Nanobody substitutions against a Klenkia DUF5753 protein

The target was a DUF5753 domain-containing protein from Klenkia, possibly just one domain of it: MTAPLPAHEVHREHLAEVVPLPVRSTPVVPLALAAELTSVSDKLLWVEYLTLGGTADLERFRAHLQQPDPAAAEHEVVLEALEAVLADEDVPVRVR

The starting binder was this nanobody: QVQLVESGGGLVQAGGSLRLSCTASGYTVSTAINAWYRQAPGKERELVAAIFTNGSTNYADSVKGRFTISRDNTKNTVSLQMDSLKPEDTAVYYCNAYVYDSSGRDGESFWGQGTQVTVSS

Modelled complex:
């Protein structure tokens, strides 16, 4: 009992293997755009920042969002907080 | 040189539909983050919808389920289908693109001049 093998699937195997898929990478967005993409309030974002080890108070945190200083000690943790909340919102981006 | 030109705005009755179009030149829409923003009189500009390079989308809560962002790589356009329009949707709508440089880590934001949408009750 032999089922016929579909000959055209062998040919389709080669064609299917060469079908290009789009190169996908996680978008890199600036801090200002990331802050516009999230629906989370500044205060909730600040709570996430604190959870990740941030030490700035809310006033200093808000100031950093308005005018980022990449040399500031809080900068990297602010970026991580934005990435985390956006990932939870199904907007997976890298923030710089 | 990047340019964005909006069209499709106008006056529509509540519950109606409009389709906005943004014709892009100087970049390929699939390589950028394309977005629609809006600004009503006396209010701050707000993000309405975005479409990312990987094709995923994001919407403001106020428009979710009513608006659909899309792009057409053949025509190099970004569109916003707006259904079930409300008077609260009345605003100037701006096309925006965040266009990456050759490194893919940095980029620049570009804006159209805006198109008026007016929803009457």
């Amino acid at each position: 009992m032999t089922a016929p093998l579909p000959a055209h699937e062998v040919h389709r195997e080669h064609l299917a293997e060469v079908v290009p898929l789009p190169v996908r990478s996680t978008p890199v967005v600036p801090l200002a755009l990331a802050a516009e993409l999230t629906s989370v309030s500044d205060k909730l974002l600040w709570v996430e920042y604190l959870t990740l080890g941030g030490t700035a108070d809310l006033e200093r945190f808000r100031a950093h969002l308005q005018q980022p200083d990449p040399a500031a000690a809080e900068h990297e943790v602010v970026l991580e907080a934005l990435e985390a909340v956006l990932a939870d919102e199904d907007v997976p981006v890298r923030v710089r | 040189q990047v340019q964005l030109v909006e069209s499709g705005g106008g006056l529509v009755q509540a519950g109606g539909s409009l389709r906005l179009s943004c014709t892009a030149s100087g970049y390929t829409v699939s390589t950028a983050i394309n977005a629609w923003y809006r600004q009503a009189p006396g209010k701050e500009r707000e993000l309405v919808a975005a479409i990312f390079t990987n094709g995923s989308t994001n919407y403001a809560d106020s428009v979710k389920g009513r608006f659909t962002i899309s792009r057409d790589n053949t025509k190099n356009t970004v569109s916003l289908q707006m259904d079930s329009l409300k008077p609260e949707d009345t605003a100037v709508y701006y096309c925006n693109a965040y266009v990456y440089d050759s490194s893919g880590r940095d980029g620049e934001s570009f804006w159209g001049q805006g198109t008026q949408v007016t929803v009457s009750s």

Numbering is sequential along each chain, not an antibody scheme. The target site comprised a loop and strand at S25 to P30, helical L33, E36 and L37, the T38 and S39 loop, E89 to P92, and R96. Nothing here was measured; all structures and outcomes are predictions. Each step modified the best design so far, the incumbent.

Step 1 was G55V+Y98D+D106S. With these in place, predicted binding was weaker than for the starting design. Neither molecule had a reliable pose, so contacts could not explain the drop.

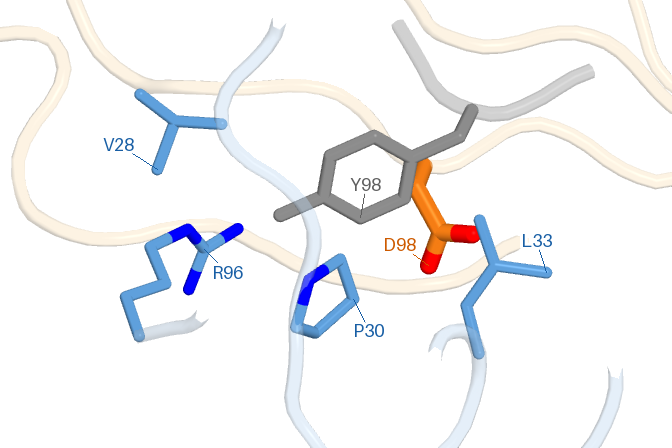
Y98D near target V28, P30, L33 and R96, with the old side chain gray, the new one orange and target residues blue. Throughout, dashed lines are the polar contacts of just the one model drawn; a bond that most other predictions lack is treated as absent in the text.

In step 2, A50K+Y98W made the nanobody a worse predicted binder. It added a charge in CDR2 and a larger ring in CDR3, but its placement remained uncertain.

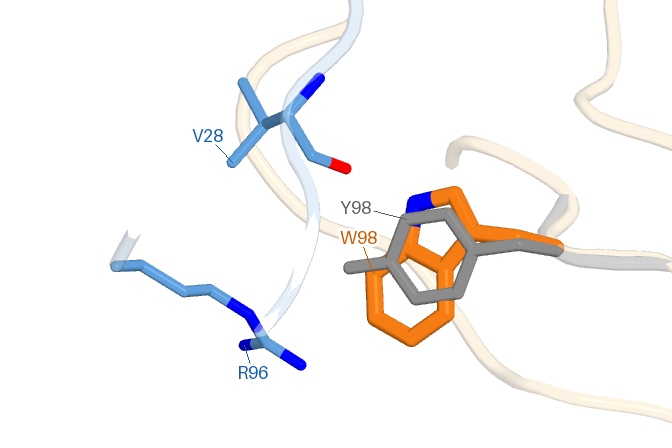
Y98W near target V28 and R96, with the old binder overlaid on the new pose.

The step 3 variant, Y98E+G104L, had predicted affinity similar to the incumbent's and was not kept. These CDR3 substitutions gave no dependable pose to interpret.

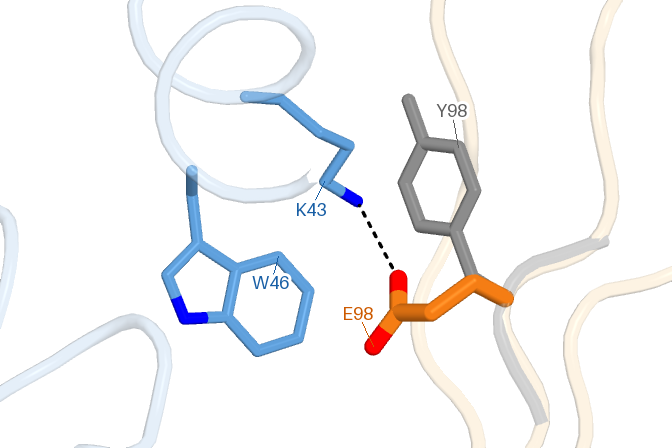
Y98E near target K43 and W46, with the old binder overlaid on the new pose.

With Y100E in step 4, computed binding was weaker. A CDR3 aromatic became an acid, again without a trustworthy interface to inspect.

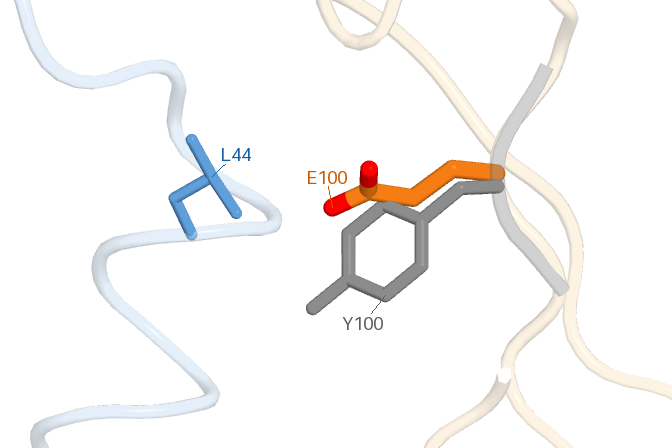
Y100E near target L44, with the old binder overlaid on the new pose.

In step 5, A50G+F52H+Y98N worsened predicted binding. All three substitutions reduced nonpolar surface, but the binding mode was unresolved, and the starting design remained the incumbent.

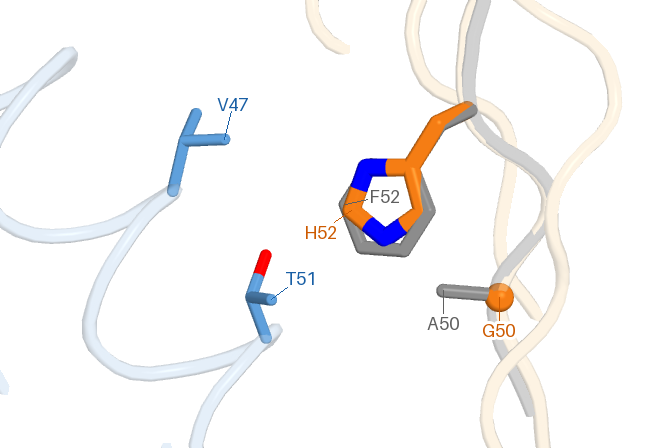
F52H+A50G near target V47 and T51, with the old binder overlaid on the new pose.

The step 6 variant, N58K, had far higher predicted affinity and became the incumbent. The pose was now well defined: this CDR2 lysine formed a salt bridge with target E89, hydrogen-bonded to target S39 and lay against target L37 and V91. Lysine probably suited the spot because its hydrocarbon stem could cover nonpolar residues while its charged tip reached the acid.

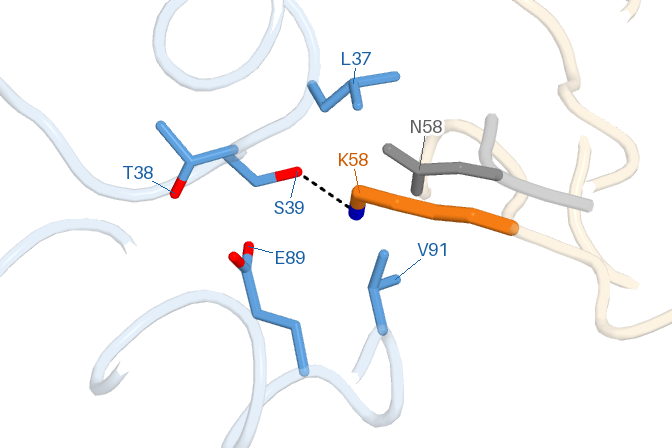
N58K among target L37, T38, S39, E89 and V91.

With S30L+F52W+N54Y in step 7, modelled binding was weaker. Position 30 in CDR1 made no lasting contact either way. In CDR2, W52 met target L37, V91 and V93 as phenylalanine had, while position 54 traded a faint touch on target V23 for packing against target P27. These contacts did not explain the loss.

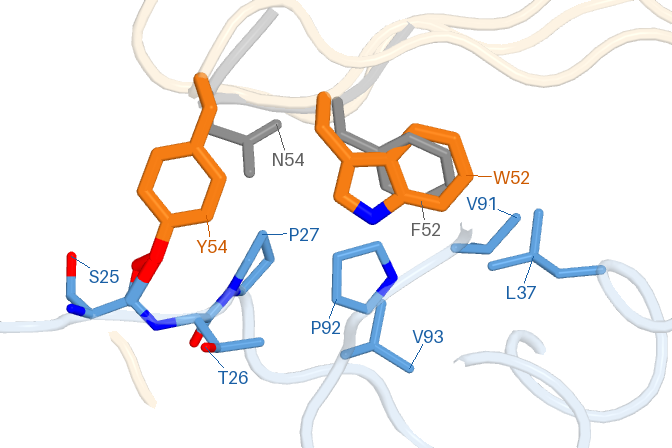
F52W+N54Y near target P27, L37, V91 and V93.

In step 8, F52I improved predicted binding and was carried forward. Phenylalanine had rested on target L37, V91 and V93, whereas isoleucine met target P27 and V91. A smaller, branched hydrophobe may have fitted this surface more comfortably than a ring.

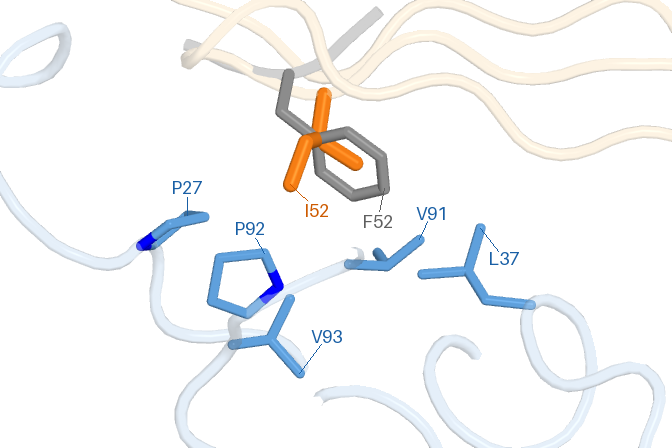
F52I near target P27, L37, V91, P92 and V93.

The step 9 variant, Y100F+G104Y+R105E, had higher computed affinity and took over as incumbent. Without its hydroxyl, residue 100 gave up a hydrogen bond to the target V28 backbone and moved its packing from that residue to target P27 and V29. Where G104 had only grazed target V28, Y104 formed a backbone-to-backbone hydrogen bond with it and leaned on target P27. E105 kept the main-chain hydrogen bond to target R96 and added contact with target V28.

The pose also shifted. Binder L47 reached target E36, I52 reached target L37, and N54 hydrogen-bonded to the target D90 backbone, while K58 lost its packing against target E89 but kept the salt bridge. No single substitution could take the credit.

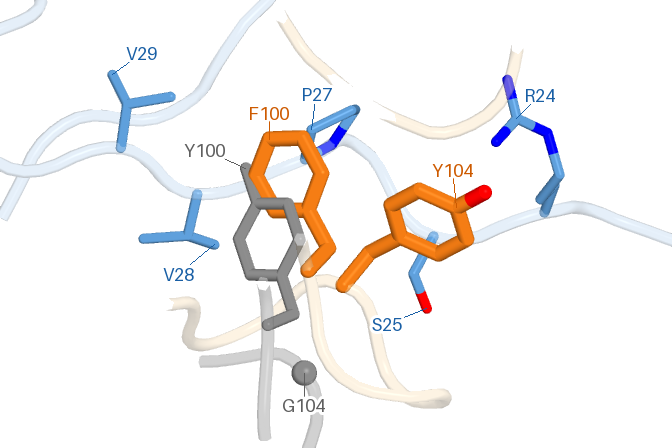
Y100F+G104Y beside target R24, S25, P27, V28 and V29.

With I52N in step 10, predicted binding was far weaker. Asparagine still touched target V91 but lost target L37, and binder S56 lost a hydrogen bond to target D90. Since the two side chains are broadly similar in size, the likely problem was a polar amide on a nonpolar patch.

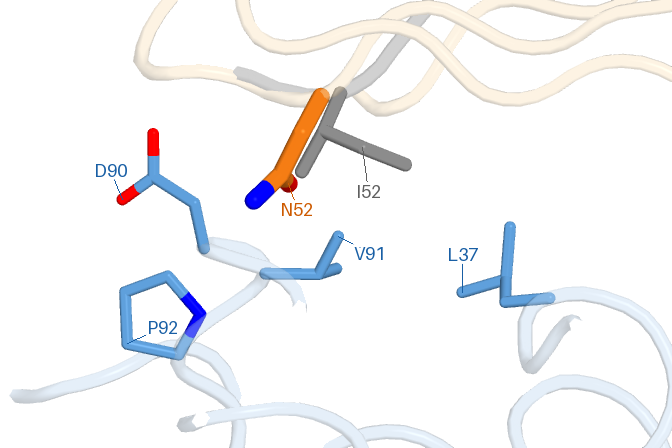
I52N near target L37, D90, V91 and P92.

In step 11, S103L made no real difference to predicted binding and was not kept. Both side chains merely brushed target S25, so leucine apparently had little to cover. The binder S30 backbone gained a hydrogen bond to target R24, while E105 slipped off target V28.

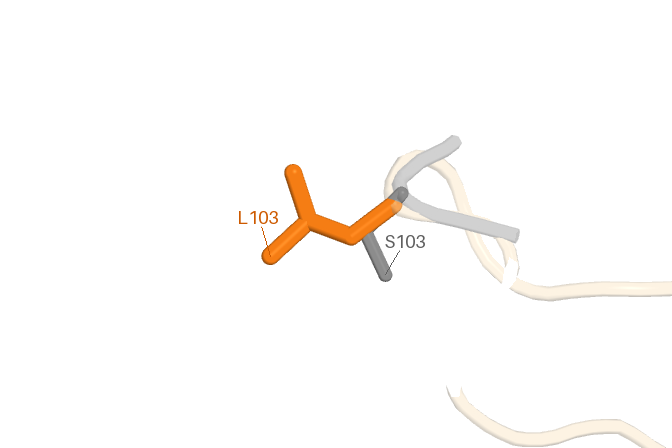
S103L, with no target residue close enough to draw.

The step 12 variant, N54D+Y104G+E105S, had far lower predicted affinity. G104 lost the contact with target P27 and the backbone bond to target V28, and S105 retained only its backbone bond to target R96. D54 no longer bonded to the target D90 backbone, perhaps because the acids repelled each other. As the pose moved, I52 exchanged target L37 for P92 and K58 settled against target E89, but L47 left target E36 and S56 released the target D90 backbone. The individual effects could not be separated.

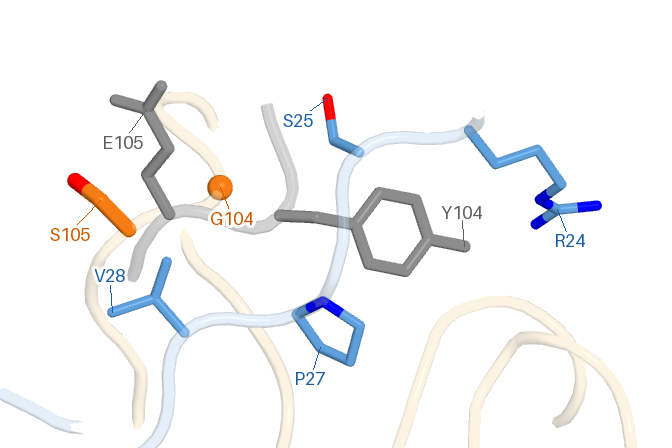
Y104G+E105S beside target R24, S25, P27 and V28.

With I33V+Y104E in step 13, modelled binding was far weaker. In CDR1, V33 sat against target L33, which isoleucine had only skimmed. E104 hydrogen-bonded to target S25 but lost tyrosine's hold on target P27 and V28. Binder L47, I52 and N54 also lost contacts with target E36, L37 and D90, respectively. Removing the ring was a plausible cause, though it was not isolated.

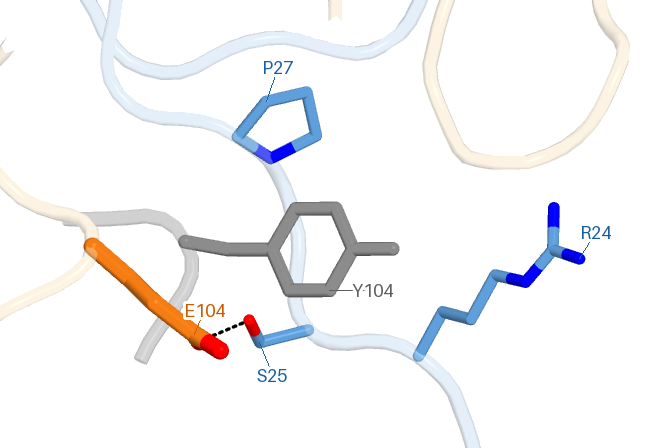
Y104E near target R24, S25 and P27.

In step 14, T53W+K58H+F100Y made predicted binding far worse. W53 covered target P27 and V93, where threonine had hardly reached the proline, and Y100 regained its bond to the target V28 backbone while leaving target V29. H58 hydrogen-bonded to target S39 and the target L37 backbone, but lacked the salt bridge to target E89. Histidine is shorter than lysine and mostly neutral, which may have contributed, as may the loss of I52's contact with target L37 and N54's with target D90.

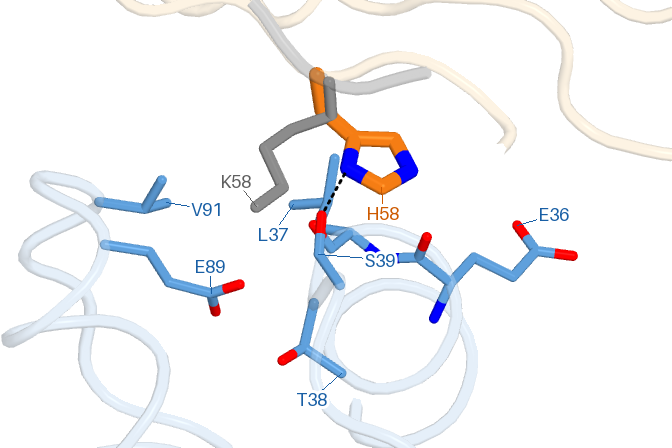
K58H among target E36, L37, T38, S39, E89 and V91.

The step 15 variant, I52F+K58N+Y104G, had far lower computed affinity. F52 kept isoleucine's partners, but N58 replaced lysine's whole network, salt bridge included, with a hydrogen bond to the target L37 backbone. G104 preserved the backbone bond to target V28 while losing target P27. Framework Y37 and L47 lost their packing against target E36, and new contacts from I33 to target L37 and S56 to target D90 evidently did not compensate.

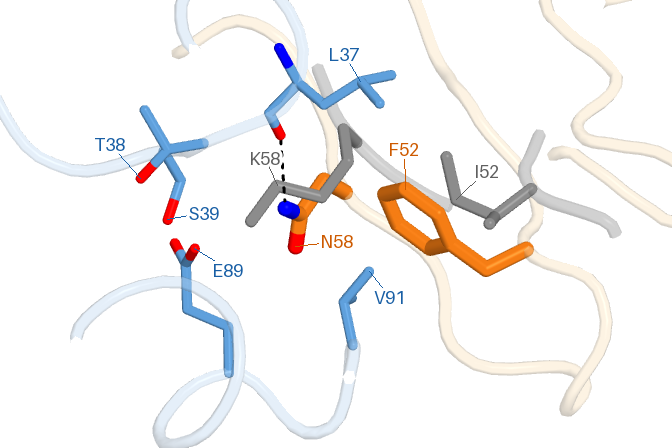
K58N+I52F near target L37, T38, S39, E89 and V91.

With E105G in step 16, predicted binding was weaker. Glycine held neither target V28 nor R96, the pose shifted, and neighboring Y104 let go of target P27 and V28, although binder R45 gained a salt bridge to target E36. Glycine's flexibility may have loosened this stretch of CDR3.

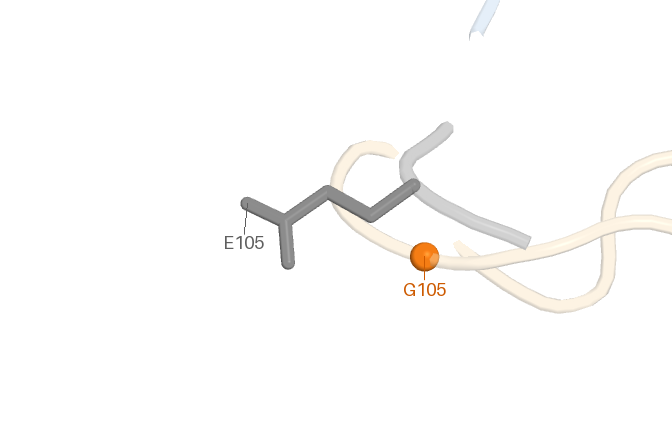
E105G, with the old binder overlaid on the new pose and no target residue close enough to draw.

In step 17, S103T+D106N improved predicted binding and was kept. The T103 backbone hydrogen-bonded to target S25, which serine had scarcely touched. N106 gave up aspartate's salt bridge to target R96 and found no steady partner. Branched threonine might have steadied the loop, but either substitution could have been responsible.

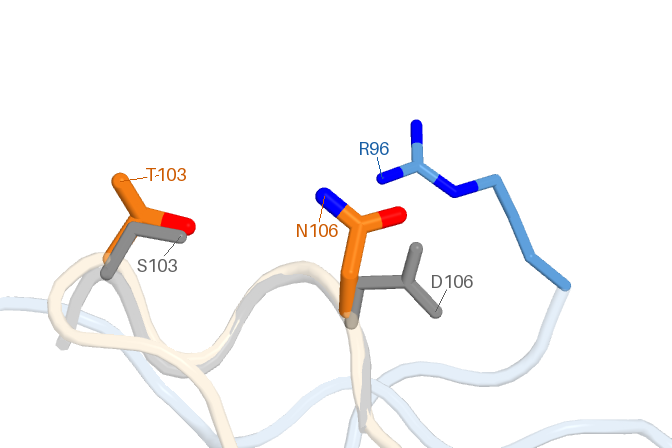
D106N+S103T shown with target R96.

The step 18 variant, F100D, had far lower predicted affinity. Phenylalanine had covered target P27 and V29, whereas aspartate only grazed target V28. The pose shifted, Y104 lost target P27 and V28, and E105 came off that valine too. The ring probably anchored the surrounding loop on a nonpolar surface ill suited to a short acid.

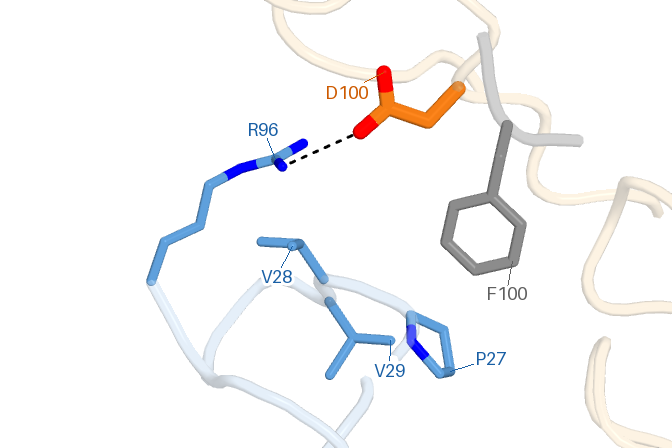
F100D near target P27, V28, V29 and R96.

The best design overall came from step 17 and carried F52I+N58K+Y100F+S103T+G104Y+R105E+D106N. It had a confidently modelled interface and was predicted to bind far better than the start.

Its sequence was: QVQLVESGGGLVQAGGSLRLSCTASGYTVSTAINAWYRQAPGKERELVAAIITNGSTKYADSVKGRFTISRDNTKNTVSLQMDSLKPEDTAVYYCNAYVFDSTYENGESFWGQGTQVTVSS

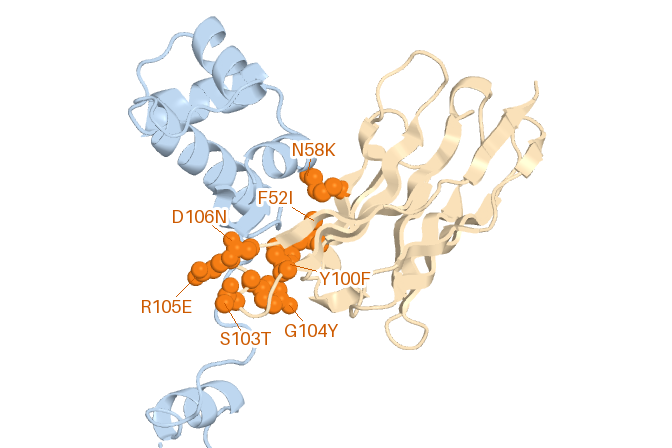
The final complex, with the target pale blue, the binder pale orange and side chains that differ from the start as orange spheres.

For this target, the predictions favored a CDR2 with lysine at 58, reaching target E89 and S39, and a compact hydrophobe such as isoleucine at 52, against target L37 and V91. Single substitutions supported both choices. In CDR3 they favored phenylalanine at 100 over target P27 and V29, and glutamate rather than glycine at 105 beside target V28. Tyrosine at 104 and the T103 and N106 pair were also favored, though only tested in combinations. Unchanged residues completed the interface: Y37 and L47 at target E36, N54 and S56 hydrogen-bonding to target D90, and Y98 on target P30 and L33. The predictions argued against a polar amide at 52, an acid at 100 and glycine at 105 and, less directly, against giving up the charge at 58 or the ring at 104.